# Tuning a nanobody against an enamine/imine deaminase

The target was an enamine/imine deaminase from the Rhizobium/Agrobacterium group.

Target sequence: MAIEHLPVDEASPLQTVHIIGQIASTTIGAGVGAQTIEILDRIDALLSDAGTDRSELVQANIWLRDLKAFGEMNTVWERWVTPGATPRRTTFEDCDLPRLCDIRVDVIAWRKTQGFEPT

Starting nanobody, numbered sequentially rather than by an antibody scheme: EVQLLESGGGEVQPGGSLRLSCAASGFTVSDYEMSWYRQAPGKQREWVSVIAINGKTGYAESVKGRFTISRDNAKNTLYLQMSSLRAEDTAVYYCARYSGSRGGSSSYSWGQGTLVTVKP

Folding the sequences together gives this model.
Amino acid sequence: MAIEHLPVDEASPLQTVHIIGQIASTTIGAGVGAQTIEILDRIDALLSDAGTDRSELVQANIWLRDLKAFGEMNTVWERWVTPGATPRRTTFEDCDLPRLCDIRVDVIAWRKTQGFEPT
Amino acid sequence: EVQLLESGGGEVQPGGSLRLSCAASGFTVSDYEMSWYRQAPGKQREWVSVIAINGKTGYAESVKGRFTISRDNAKNTLYLQMSSLRAEDTAVYYCARYSGSRGGSSSYSWGQGTLVTVKP
Repeated sequence: MAIEHLPVDEASPLQTVHIIGQIASTTIGAGVGAQTIEILDRIDALLSDAGTDRSELVQANIWLRDLKAFGEMNTVWERWVTPGATPRRTTFEDCDLPRLCDIRVDVIAWRKTQGFEPT
Repeated sequence: EVQLLESGGGEVQPGGSLRLSCAASGFTVSDYEMSWYRQAPGKQREWVSVIAINGKTGYAESVKGRFTISRDNAKNTLYLQMSSLRAEDTAVYYCARYSGSRGGSSSYSWGQGTLVTVKP
């Protein structure tokens, strides 16, 4: 037996957090800018609940109903991301989003492994 | 090294046409979300057009129907075909690659810009 109990996966000091399929609920029908603000605020809350924050984002995927809204979405996004810690981002067009939803966002972030301290 | 080199700007009469080019090196254009932006004198830089990785395109309302974004993967070049030009289109036009940034302050890689002047 080891002197202290070591974790089974000592090579994974970080975990990924996946926040998938975020769409507006209170601002549906109110345009892409309002919907983006609502979604990013919810992502902040979900990241915090998972023990991380937006500065740990590594990837974002954004689906817009119509790419004409790209500029409006991007204005909100660029104000929200952490300078120097901006994730990779891929933007798609998806005309089949749920009715009145103009945007959907998935993000992936790092988080430190819960319950263990990295060496 | 990532480089974006715009060309094709110049003077044109209202109603005229120009084709802007953005030669890319250090990356493959089709692997990234690529955009055109413009900045008129005294104004903030504004988004003009985007081409997504899957080839779908989007346009600001002020240019829709007049501008066409495209890319040529063999030449690793992004284009903006501009027609029916108006005085309001006078600006420096920038090619932009969105890539995110760790350790830097900007999400975009920018070219140097090319000036388009539409004479009133």

All structures and binding effects here were computed, and only experiments could confirm them.

## CDR3 and CDR1

Round 1 introduced Y98W and S105G in CDR3, and the pair was predicted to bind better than the starting design. Binder Y98 had hydrogen-bonded to target W77 and E78 while resting against R89. The larger tryptophan lay against target W77 and R89 and hydrogen-bonded to the backbone of P87. Position 105 only grazed target G84, as either serine or glycine. Nearby, target E78 lost its hydrogen bond to binder S107 but gained packing from binder Y108. Neither mutation could be credited alone, and both entered the template, the best design so far.

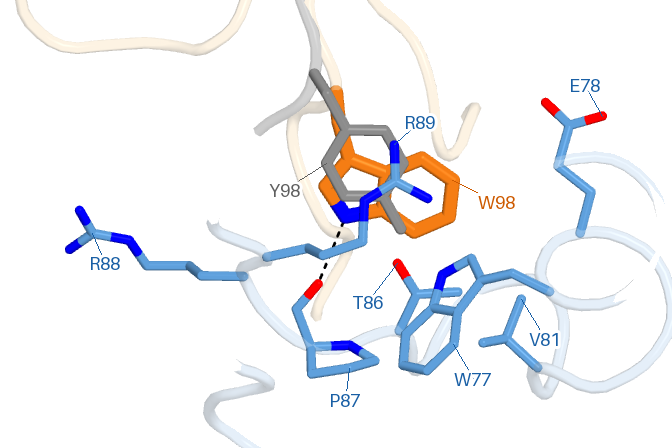
Y98W near target W77, E78, P87 and R89, with the old side chain in gray, the new one in orange and target residues in blue. Here and below, any dashes link polar atoms that lie close in one sampled model; the text follows the consensus of the predictions, so the two can differ.

Round 2 tried E33Y with Y108K, and predicted binding was far worse. Binder E33, in CDR1, had formed a salt bridge with target R89, hydrogen-bonded to T91 and leaned on F70. Binder Y108 had engaged target N74, E78 and R89. The variant could not be placed reliably, so its contacts were unknown. Removing a negative charge and adding a positive one near the same target arginine was a plausible cause.

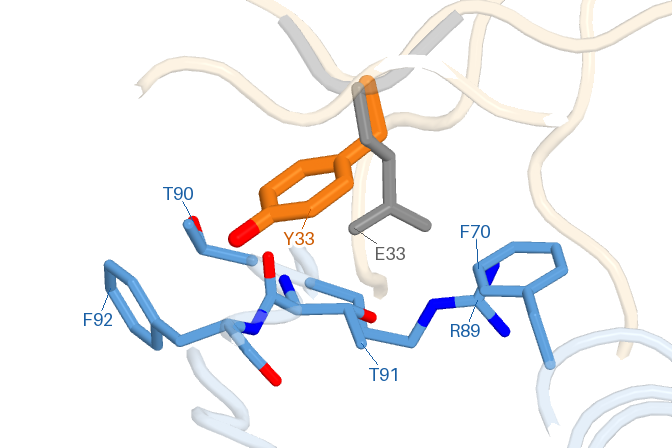
E33Y overlaid on the template's pose, beside target F70, R89 and T91.

With G100T and Y108N, round 3 was predicted to bind worse than the template. The threonine gained a hydrogen bond to target T86 and contact with P87, but neighboring binder S101 lost its backbone bonds to T86. The asparagine, probably too short to reach, kept none of the tyrosine's contacts with target N74, E78 and R89. The new interactions apparently did not repay those losses.

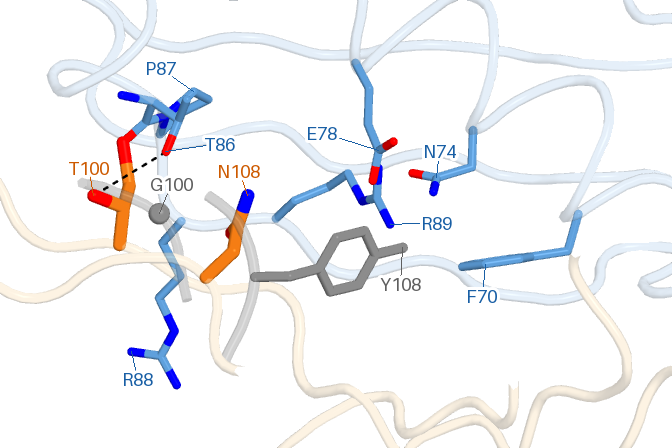
G100T and Y108N with target N74, E78, T86, P87 and R89.

Round 4 combined G58Y, G100K and S107E, giving a variant expected to bind far worse. The original residues had made only glancing contacts. The nanobody now adopted a different pose, with its Y58 against target G84 and A85, its K100 salt-bridged to target D41 and D44, and its E107 without a stable partner. Those salt bridges belonged to another arrangement, so they did not reinforce the original interface.

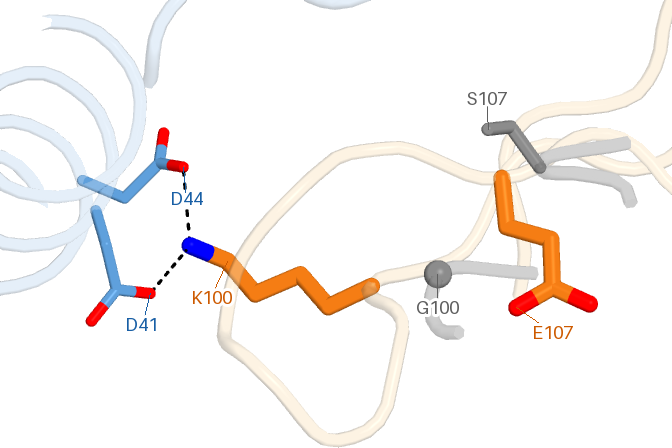
G100K and S107E with target D41 and D44, the earlier binder overlaid on the variant's pose.

S99P and R102K followed in round 5, and the prediction was for far worse binding. Binder R102 had made a salt bridge to target E56 and a hydrogen bond to the backbone of L57. Lysine preserved the charge but neither contact. The proline only skimmed target T86 through R88, and binder S101 again lost its backbone bonds to T86. Proline restricts backbone geometry and may have distorted the loop.

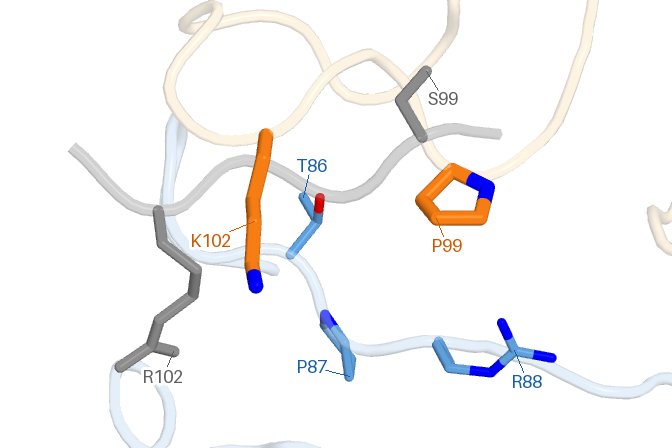
S99P and R102K near target T86, P87 and R88, the earlier binder overlaid on the variant's pose.

Round 6 paired R102K with S35F and was also predicted to bind far worse. No dependable pose emerged. Binder S35 had sat just within reach of target F70, where a phenyl ring may not have fitted, and replacing binder R102 put its contacts with target E56 and L57 at risk. Since R102K was never tested alone, its share remained uncertain.

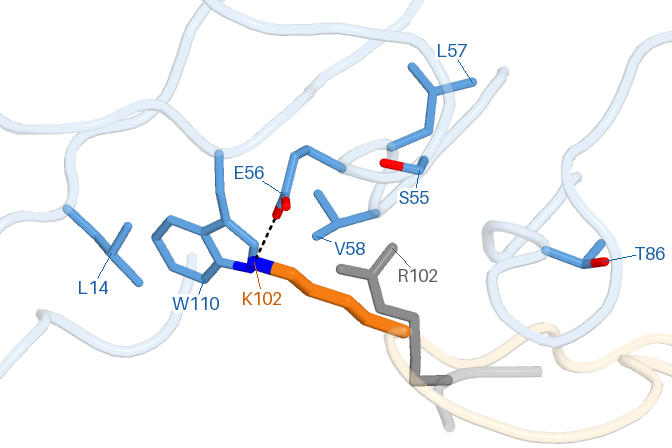
R102K with target S55, E56, L57 and V58.

In round 7, E33L, V50F and W98Y together made modelled binding far worse, with no trustworthy placement on the target. Leucine could not reproduce the glutamate's salt bridge to target R89 or its hydrogen bonds to T91. Binder V50 had already been touching target F70, so phenylalanine may have crowded it. Tyrosine at 98 was the least likely culprit, having fitted in the starting design.

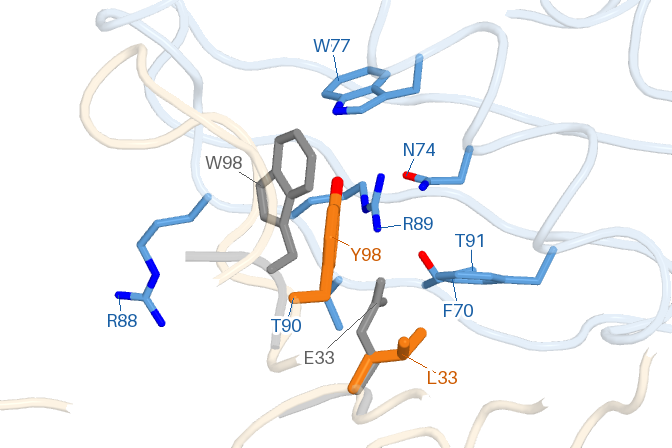
W98Y and E33L overlaid on the template's pose, among target F70, W77, R89 and T91.

Round 8 brought E33H and G58L, another combination predicted to bind far worse. Its pose was too uncertain to interpret. Histidine can form hydrogen bonds, but it lacks the negative charge that had complemented target R89. The leucine also added bulk where binder G58 had brushed target L67 and K68, so either mutation could have contributed.

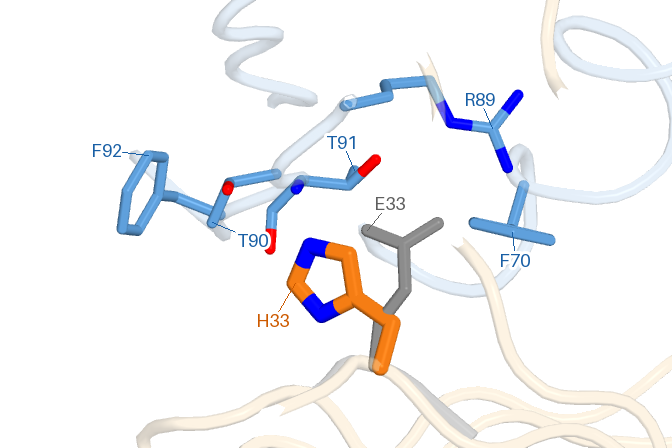
E33H overlaid on the template's pose, next to target F70, R89 and T91.

For W98Y with G105D, in round 9, computed binding was far worse. The tyrosine hydrogen-bonded to target W77 and stayed against R89, but the bond to the P87 backbone disappeared. The aspartate, like the glycine, hardly met target G84. Binder S107 regained its bond to target E78, while binder W47, R102 and Y108 lost interactions with target K68, E56 and E78, respectively. The local contacts did not explain so large a drop, though losing a flexible glycine could have strained CDR3.

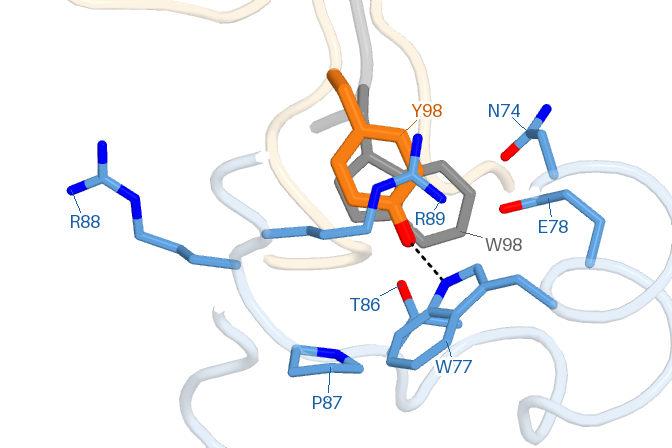
W98Y among target W77, E78, P87 and R89.

Round 10 tested V50L and W98D, which were predicted to bind far worse and yielded no reliable complex. Aspartate removed the broad aromatic surface that had covered target W77 and R89, and it may have been repelled by target E78. Leucine kept position 50 hydrophobic but changed the shape presented to target F70.

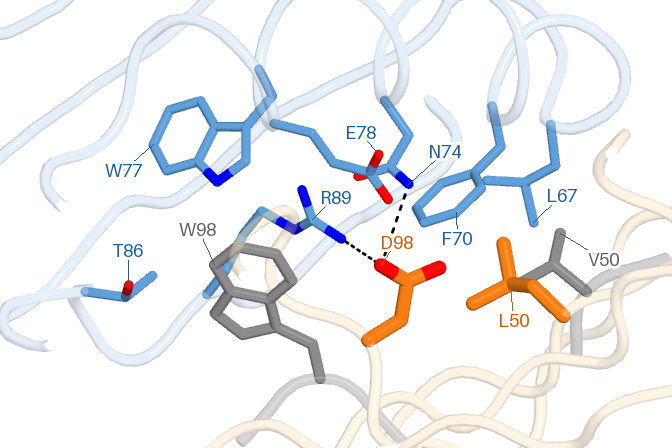
W98D and V50L with target F70, W77, E78 and R89.

## The CDR3 backbone and its surroundings

T57V and S101G, in round 11, left predicted binding about the same, and the template was retained. Position 57 stayed at the fringe of target L67. Glycine at 101 gave up packing against target G84 but preserved the backbone hydrogen bonds to A85 and T86, while binder R102 picked up contacts with target S55 and E56. This suggested that position 101 worked mainly through its backbone.

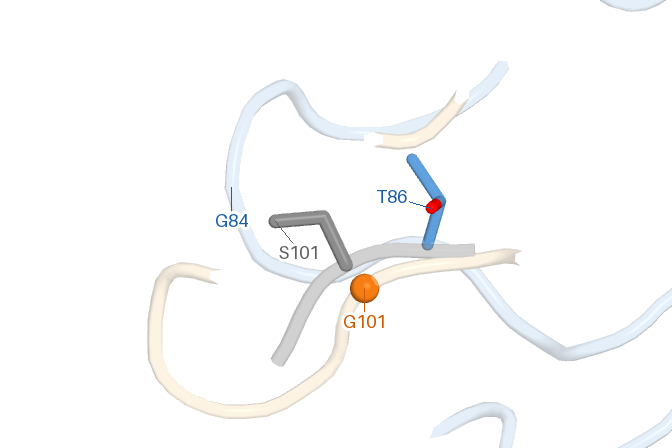
S101G beside target G84 and T86.

Round 12 combined G58L, G100R and Y108F, and the result was expected to bind far worse. It had no well-defined pose. Phenylalanine lacked the hydroxyl that binder Y108 could offer to target N74 and R89. Meanwhile, two glycines close to the target had become bulky residues, one bringing a positive charge near target R88. Crowding, repulsion and lost hydrogen bonds were all possible explanations.

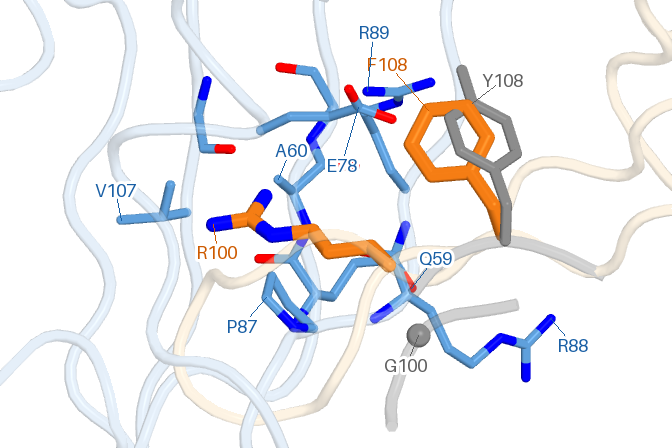
Y108F and G100R overlaid on the template's pose, near target E78, P87, R88 and R89.

Round 13 made N54D, W98Y and S106G, with essentially no change in predicted binding, and none was kept. Binder D54 just reached target F92, and position 106 remained without a steady partner. The tyrosine lay against target W77 and R89 and hydrogen-bonded to W77 and E78. Binder S107 gained bonds to target E78 and T86, while binder E33 lost its bond to the target T91 backbone and binder Y108 its packing against E78. Either aromatic residue therefore seemed acceptable at 98, which pointed toward position 105 in rounds 1 and 9 without isolating it.

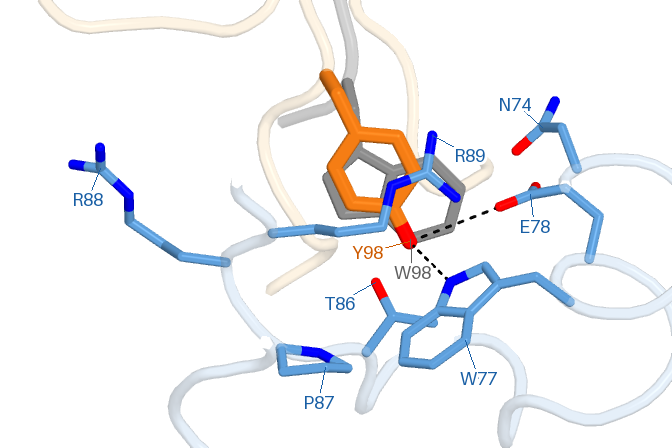
W98Y surrounded by target W77, E78, T86 and R89.

The consecutive mutations S101L, R102Y and G103Q of round 14 were predicted to bind far worse. Binder S101 and G103 had paired backbone to backbone with target G84 through T86, and their replacements lost that pairing. The tyrosine settled against target V58 in place of the arginine's polar contacts with E56 and L57. Larger side chains at 101 and 103 probably kept the backbones apart.

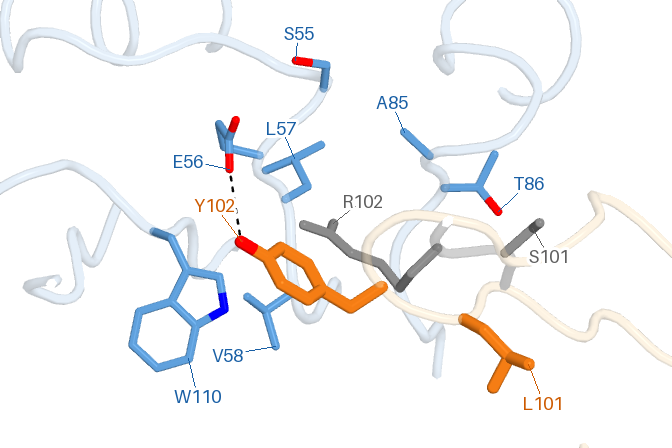
R102Y and S101L with target E56, L57, V58, A85 and T86.

Round 15 put E33S alongside S101L, and modelled binding was again far worse. No convincing pose was found. Serine is short and uncharged, making it an unlikely substitute for the glutamate between target R89 and T91. Leucine at 101 may also have disturbed the pairing with target A85 and T86 that glycine had preserved.

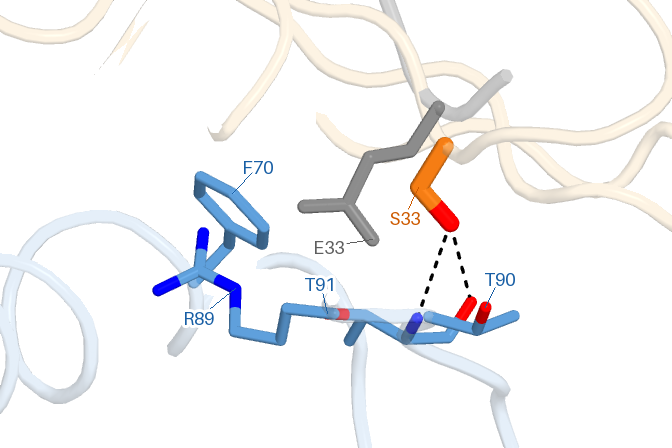
E33S near target F70, R89, T90 and T91.

## CDR2, CDR3 and the target strand

Round 16 introduced N54Q and T57L in CDR2, and this variant was predicted to bind better. Binder N54 had lacked a lasting contact, whereas glutamine, one methylene longer, lay against target F92 and hydrogen-bonded to the backbone of E93. Position 57 still only brushed target L67. In CDR3, binder S107 gained contacts with target T86, and binder Y108 a hydrogen bond to target E78. The glutamine's reach was the most direct explanation, though it was not tested alone. Both mutations joined the template.

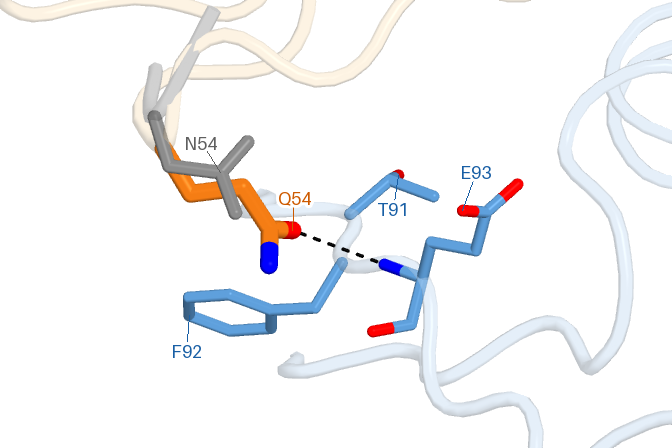
N54Q alongside target T91, F92 and E93.

A52L, W98Y and R102D came together in round 17, and predicted binding was better than for the updated template. Where alanine had made little contact, leucine nestled against target L67, T91 and F92, apparently filling spare room. The tyrosine hydrogen-bonded to target W77 and stayed against R89, giving up the tryptophan's other contacts. At 102, reversing the charge exchanged a salt bridge with target E56 for one with R88.

Elsewhere, binder Q54 gained a bond to the target T91 backbone as binder E33 lost its own. Binder E61 met target K68 and binder S107 bonded to target E78, while binder V50 and K56 lost packing against target L67 and E93, respectively. All three mutations were carried forward, their separate contributions unresolved.

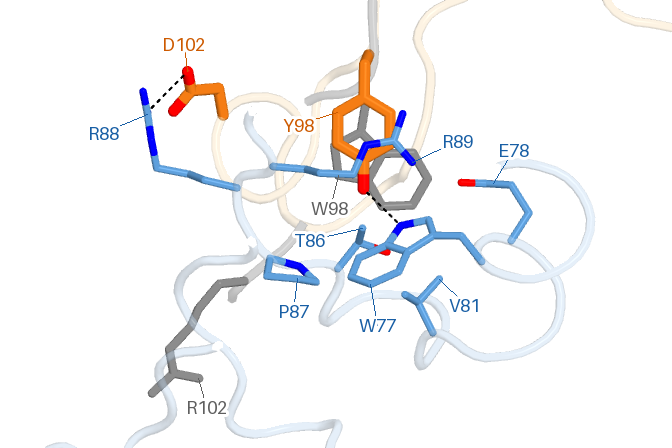
W98Y and R102D with target W77, E78, R88 and R89.

## The whole interface

The round 17 design was the best overall and was predicted to bind far better than the start, with a confidently modelled interface. It carried A52L, N54Q, T57L, R102D and S105G, position 98 having returned to tyrosine.

Final sequence: EVQLLESGGGEVQPGGSLRLSCAASGFTVSDYEMSWYRQAPGKQREWVSVILIQGKLGYAESVKGRFTISRDNAKNTLYLQMSSLRAEDTAVYYCARYSGSDGGGSSYSWGQGTLVTVKP

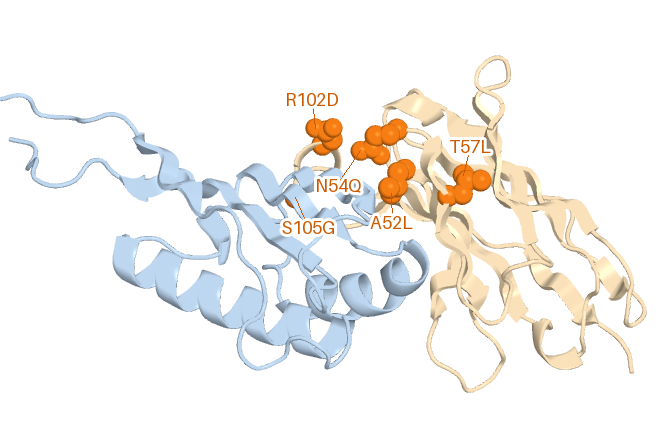
The final complex, with the target in pale blue, the binder in pale orange and side chains that differ from the start as orange spheres.

The predictions favored glutamate at binder position 33, facing target R89 and T91, tyrosine or tryptophan at 98, against target W77 and R89, and tyrosine at 108, beside target N74 and E78. Binder W47 and V50 supplied hydrophobic cover for target F70, while binder Y37 bonded to target N74 and binder K56 paired with target E93. In CDR2, the favored designs reached target F92 with leucine at 52 and glutamine at 54.

Along target G84 through T86, the preference was for small binder residues that allowed backbone pairing: serine or glycine at 101, and glycine at 105, which bonded to target G84 and T86 in the final model. Position 102 appeared to suit a charged residue that found a partner, as arginine and aspartate did.

The predictions argued against replacing binder E33 or Y108, removing the aromatic ring at 98, placing proline at 99 or aspartate at 105, and adding bulk at 35, 50, 58, 100, 101 or 103. Each of those warnings came from combined mutations, so the ones that recurred, especially at 33 and 108, had the most support.